User: Which surface of Paenibacillus exosporium protein C does this 85-residue minibinder cover?
Target: MAKTVLDYNAAVITPITNGISLPVPISPAGLGIATASVFIDPTIPGAVNNRVELKASIGLRFVGAGNIRTLVRIWRAGKEIYYGLQTNLFDDNIIINVEMVDVAPLGVQNYQLIIENQTPATTAFVSGPLVFSATAYSG
Starting binder: SNPQFKLVPPGIDEDGEPPLMSSAEFREYVEQLLANAAAAKPSDRREILDGIEQIIDIYEQQNPDPDLALLAELRRRVREARAAQ

Here is the predicted structure of the unmutated complex.
Amino acid sequence: MAKTVLDYNAAVITPITNGISLPVPISPAGLGIATASVFIDPTIPGAVNNRVELKASIGLRFVGAGNIRTLVRIWRAGKEIYYGLQTNLFDDNIIINVEMVDVAPLGVQNYQLIIENQTPATTAFVSGPLVFSATAYSG
Amino acid sequence: SNPQFKLVPPGIDEDGEPPLMSSAEFREYVEQLLANAAAAKPSDRREILDGIEQIIDIYEQQNPDPDLALLAELRRRVREARAAQ
């Protein structure tokens, strides 16, 4: 049996490098950079056994010296469902790609993408591309 | 729902939605950026200062009761930092 798409939503804040330039707070403060929502319709067969595929492209730019540590988090209703730490050498631009799969409660589910800078002497910017999507499948 | 930028405070790991950064926390964030700008080479300094202006605008927009005196002070410090070099 083919799985059924329950819902899909995406945010394309900017599709290009340097389309935005927002500094990233130092951990444990952060910047919510995108949201995506899906409706897990309880009337659809297989919705209780859903899978929500989350994808993000997060373009960053750094100024400063040394190794840089960047934290990516995804929250669903106060639950941290993704915690990803990226360490990189100083570079003009990088793109962090996030792929993960959640099993969500029924009803409307909201996902918040958050980024934090763990290198106080370095300034990180969300520069683009910045894209975040959620696709919900039935079981 | 539309994408939104939200400045979130330190230490929010509990169940529930992250709240908005307080005025005190926002001041500390901007002060760290100003210190980084002061230590940076001219091209990097300009980029950091541009970023500060943007986050002040975002914080003011998302805050239902912003401390306007604080935001005016922080904007003045950005202008002074630009003029210094």

Advisor: A short binder strand pairs with the target's strand at G30 to G32, while two helices cover the target's S21 to P25 loop and the nearby R61, T123 and F125. All structures and outcomes here come from modelling, without experimental testing. Each round is compared with the reference, the best design so far.

User: What do P10D and E47A do in the first round?

Advisor: The prediction comes out about level, so the reference stays. Binder loop residue 10 trades contact with target A29 for a salt bridge to target R73, while helix residue 47 loses its salt bridge to target R61. These changes may offset each other.

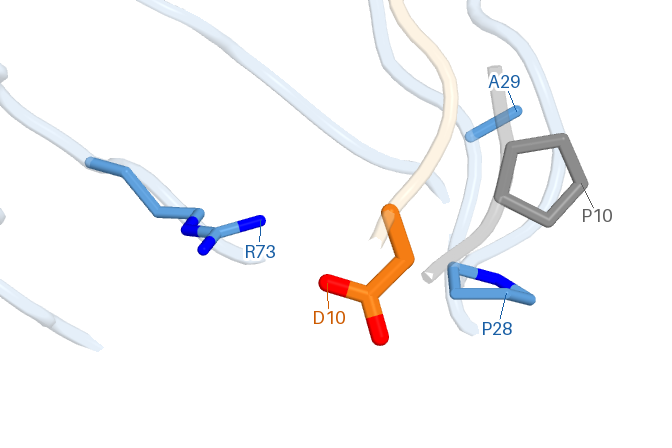
P10D near target P28, A29 and R73, with the old side chain gray, the new one orange and target residues blue. Throughout, dashed lines are the polar contacts of just the one model drawn; the discussion ignores those that don't recur across predictions.

User: And K6R with E17G?

Advisor: The pair is superior by the score and becomes the reference. Binder strand residue 6 keeps its backbone hydrogen bond to target G32. Loop residue 17, previously without a steady partner, now grazes target W75 and G78. Neither edit can be credited alone.

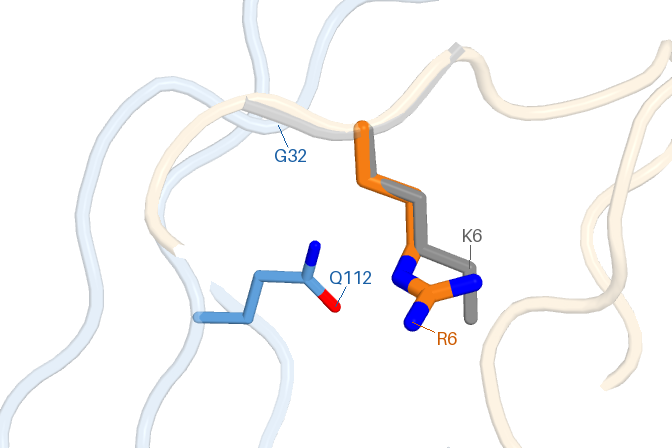
K6R beside target G32 and Q112.

User: What about Q4P, just before the strand?

Advisor: The calculation shows no real preference. The binder's glutamine rests on target I13 and makes a backbone hydrogen bond with target A34. Proline only brushes them, so those contacts seem dispensable.

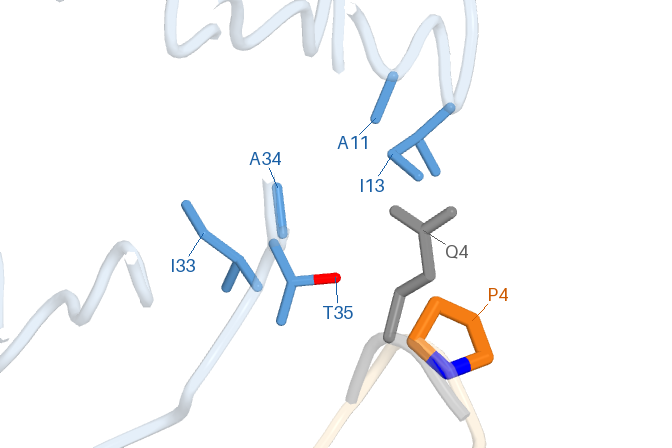
Q4P near target I13, I33 and A34.

User: How do F5N and N36L fare?

Advisor: They come out far behind in the prediction, with no reliable placement of the binder. Its F5 had nestled among target I13, I20, L22, I33 and L130, a greasy patch ill suited to asparagine. Leucine also cannot make helix residue N36's side-chain hydrogen bonds to target T123 and the P120 backbone. Either loss could be responsible.

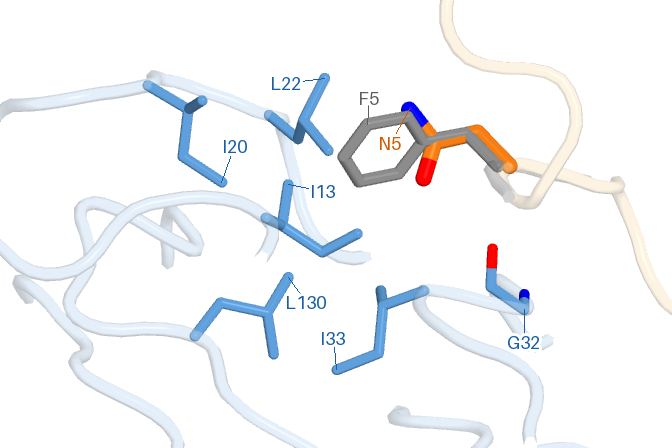
F5N among target I13, I20, L22, I33 and L130.

User: What happens with Y29A and I58N, one in each helix?

Advisor: The calculation disfavors them. Binder residue 29 loses its packing on target V24 and P25 and its hydrogen bond to the P23 backbone, while binder residue 58 leaves target L22. Reduced nonpolar coverage of this loop is a plausible cause.

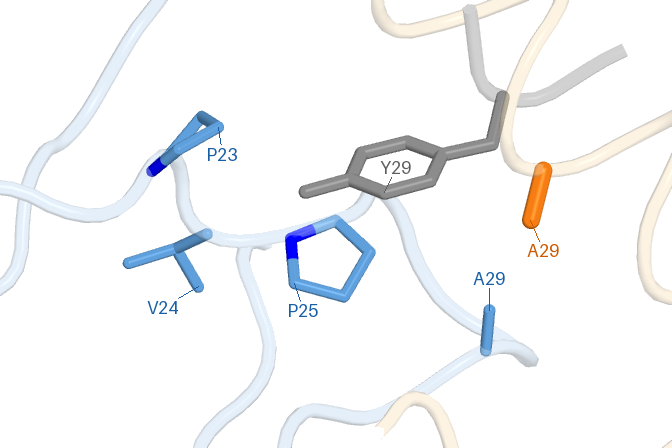
Y29A beside target P23, V24 and P25.

User: And D13S with I52N?

Advisor: This variant is inferior by the score. The binder's loop serine settles against target W75, but residue 52 loses its light touch on target P23, and binder Y29 shifts its hydrogen bond from P23 to target I26. A polar residue at 52 may unsettle the helices.

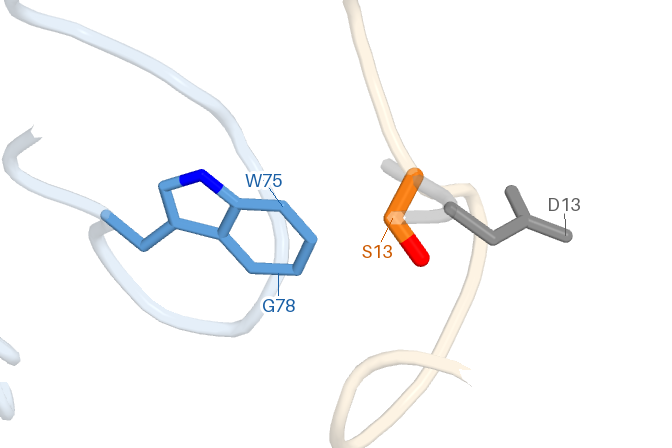
D13S near target W75 and G78.

User: Next, M21N and E47Y?

Advisor: They are strongly disfavored by the calculation, which finds no dependable binding arrangement. Binder loop residue M21 had lain against target P25, and binder E47 had engaged target S21, R61 and F125. Since alanine at 47 was tolerated in the first round, tyrosine's bulk or the missing methionine is a likelier cause than the lost charge.

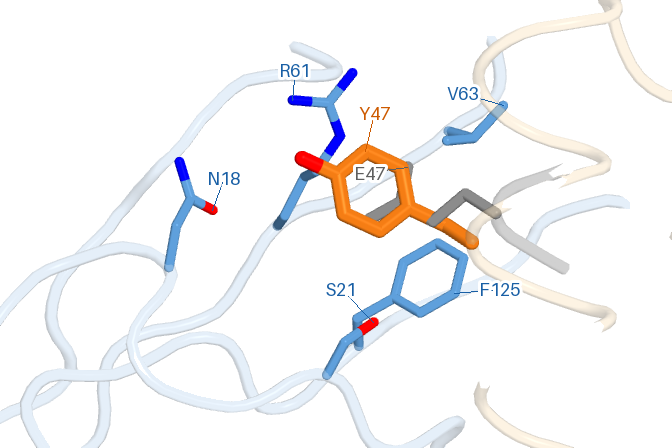
E47Y near target S21, R61 and F125.

User: What about I48D and I58Y in the second helix?

Advisor: The pair is far inferior by the score, and the binder's position becomes uncertain. Its isoleucines had covered target T123 and F125 from position 48, and L22 from 58. Burying aspartate is probably costly, and tyrosine may crowd its site.

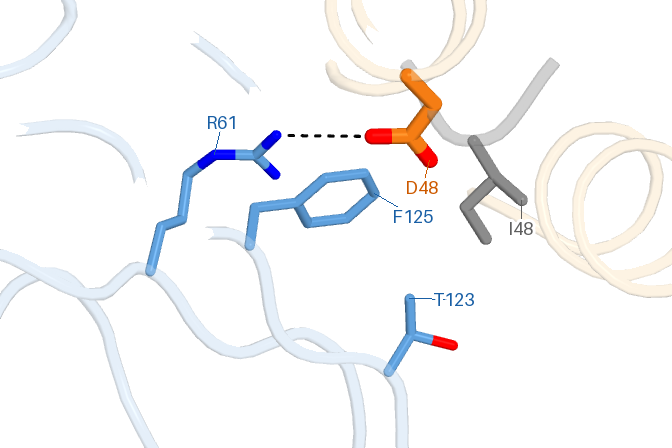
I48D near target R61, T123 and F125.

User: How do Q4Y and E25T compare?

Advisor: They finish roughly even with the reference in the prediction. The binder's new tyrosine lies on target A11, I13 and A34, and helix residue 25, previously free, skims target A29. The added contact brings no evident gain.

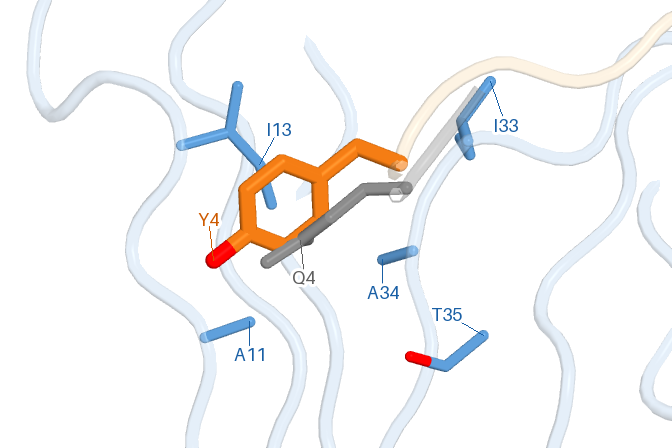
Q4Y beside target A11, I13 and A34.

User: And I48L alone?

Advisor: It comes out behind in the prediction. Leucine still covers target T123 and F125 and also reaches P23, but binder N36 loses its hydrogen bond to T123. The different branching may disturb that neighboring interaction.

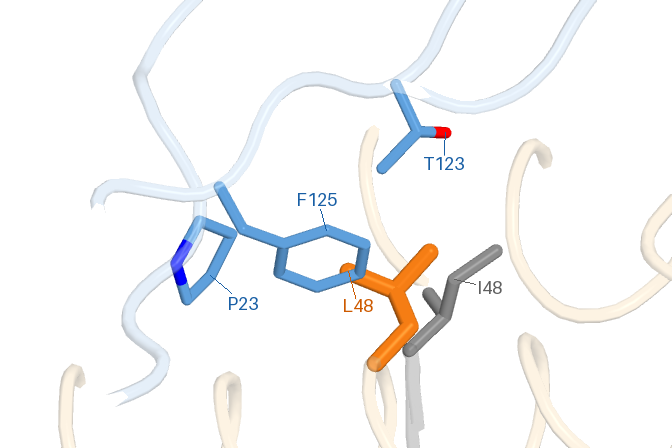
I48L against target P23, T123 and F125.

User: What does R6M do?

Advisor: It is essentially tied by the score. The backbone bond to target G32 persists, suggesting that strand pairing matters more here than a positive charge.

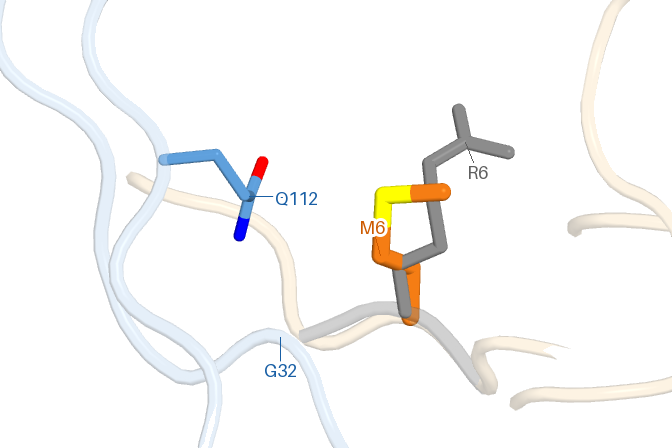
R6M beside target G32 and Q112.

User: And R6P with Q54N?

Advisor: The calculation heavily disfavors them and yields no trustworthy complex. Proline lacks the backbone NH used in strand pairing, which may break the link to target G32. Asparagine may also be too short to copy binder Q54, which reaches from its helix to target L22 and the S21 backbone.

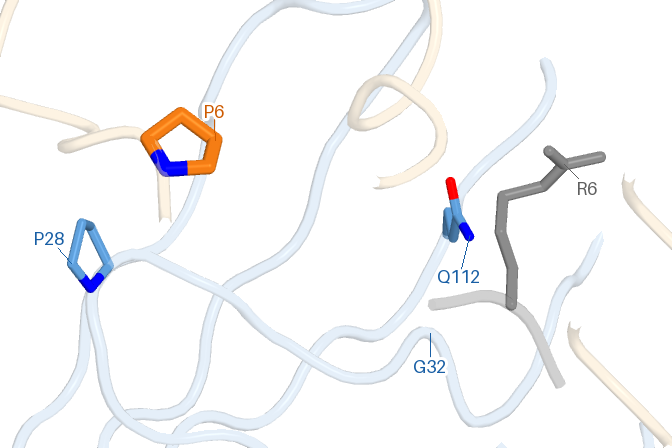
R6P, laid onto the earlier design's pose, near target P28, G32 and Q112.

User: How about Q4S and E47W?

Advisor: Together they are inferior by the score. Serine hydrogen-bonds to the target's I33 backbone. Tryptophan lies on target N18, S21 and R61, giving up the salt bridge and the F125 contact. Because binder position 4 has tolerated other edits, the bulky ring is the likelier problem.

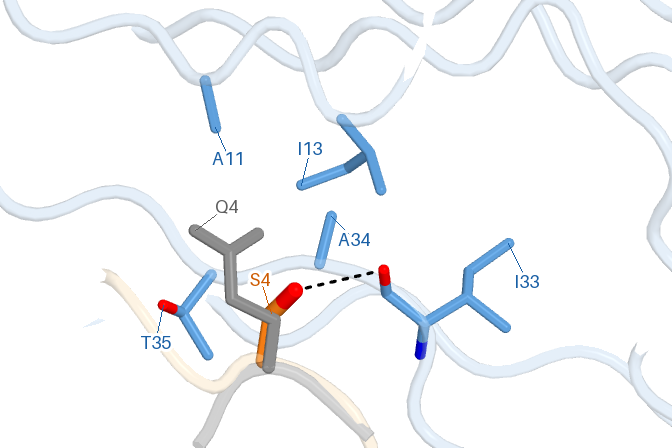
Q4S near target I13, I33 and A34.

User: What follows from D13E and I48V?

Advisor: The design falls far behind in the prediction. Binder residue 13 still grazes target W75 and G78, and valine still sits on target T123 and F125. The contacts do not explain the drop.

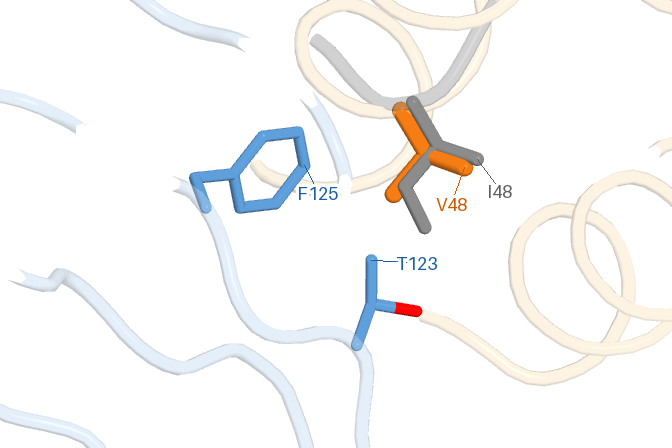
I48V against target T123 and F125.

User: And V8E with Y29M?

Advisor: These are much inferior by the score, with no credible docked arrangement. Binder V8 had paired with and rested on target G30, and glutamate is a poorer strand former. Methionine also replaces the flat ring lying on target V24 and P25. Their separate effects are unknown.

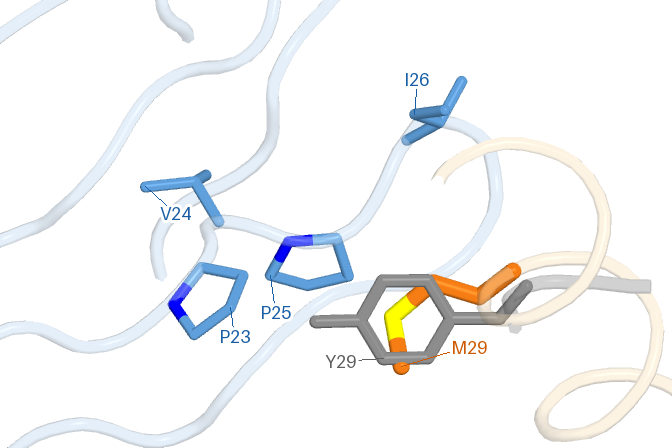
Y29M beside target P23, V24 and P25.

User: What about Y29F?

Advisor: The calculation favors it, and it joins the reference. Removing the hydroxyl ends the hydrogen bond to the target's P23 backbone, but the ring now packs along P23, V24 and P25. This nonpolar stretch apparently suits a plain aromatic ring better.

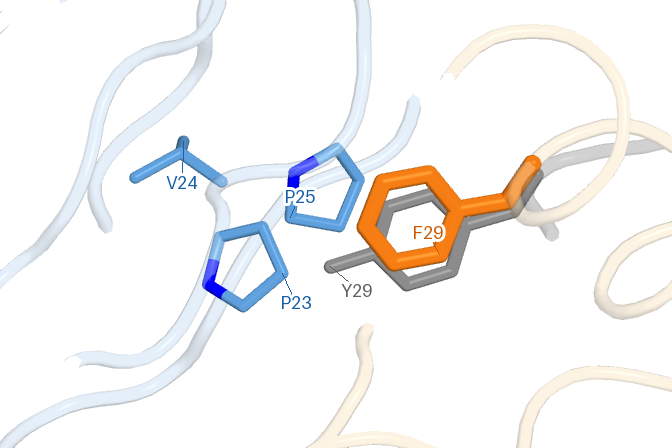
Y29F against target P23, V24 and P25.

User: And P9M with E25T?

Advisor: They come out ahead in the prediction, and both carry forward. Methionine, like proline, only brushes target P28 and A29, and threonine skims A29. Elsewhere, binder L7 gains contact with target L31, and binder I12 with target G78, so the benefit may be indirect.

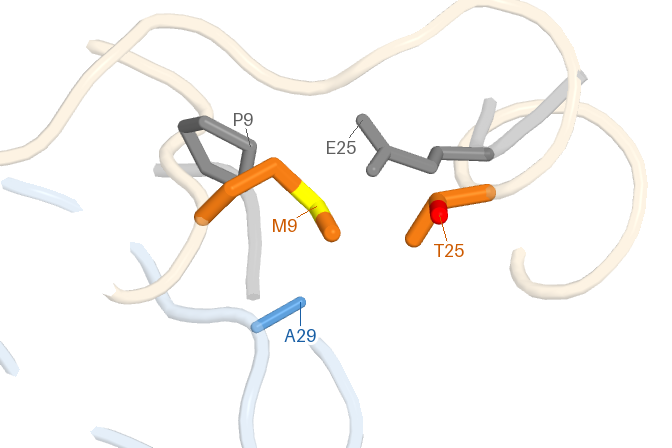
P9M and E25T near target A29.

User: How do P10D and M21G do?

Advisor: They are sharply disfavored by the calculation. Aspartate forms a salt bridge with target R73 but leaves P28, glycine loses target P25, and the new contacts of binder L7 and I12 vanish. P10D was tolerated earlier, which casts suspicion on losing M21.

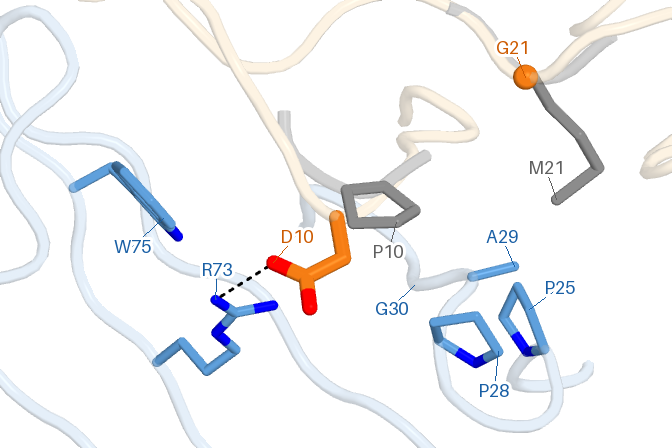
P10D and M21G near target P25, P28 and R73.

User: And P10E with I48V?

Advisor: The score puts them about level with the reference, which stays. Glutamate keeps the contact with target P28, and valine touches target V63 as well as T123 and F125. Valine at binder position 48 is therefore not always harmful, despite its result alongside D13E.

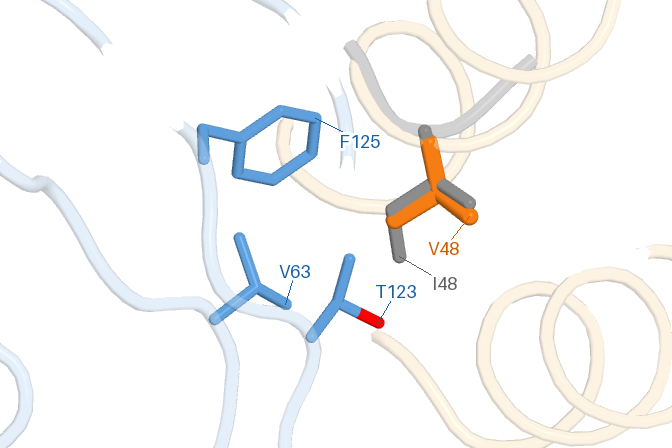
I48V against target V63, T123 and F125.

User: Which design is best overall?

Advisor: The one carrying K6R, P9M, E17G, E25T and Y29F. It is far superior to the start by the score, with a confidently predicted interface.
Final binder: SNPQFRLVMPGIDEDGGPPLMSSATFREFVEQLLANAAAAKPSDRREILDGIEQIIDIYEQQNPDPDLALLAELRRRVREARAAQ

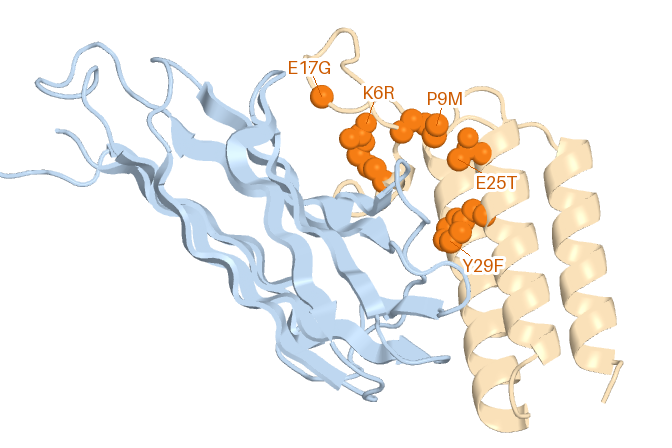
The final complex, with the target pale blue, the binder pale orange and side chains that differ from the start as orange spheres.

User: What does this target want from a binder?

Advisor: The predictions favor a strand whose positions 6 and 8 pair with target G32 and G30, beside a large nonpolar residue like binder F5 in the patch around target I33 and L130. They also favor nonpolar cover for the target's L22 to P25 stretch, supplied by binder M21, F29, L33, I55 and I58. Phenylalanine over tyrosine at 29 is the only gain traced to a single edit.

Against target T123 and F125, binder position 48 does best with isoleucine, or in one setting valine. Around that core, the modelled complex keeps hydrogen bonds from binder N36 and Q54, and salt bridges from binder D44 and E47 to target R61. Binder position 4 is permissive.

The calculations argue against leucine at 48. Less certainly, since these edits came in pairs, they argue against proline at 6, bulky rings at 47, and small or polar replacements at the binder's nonpolar contact positions.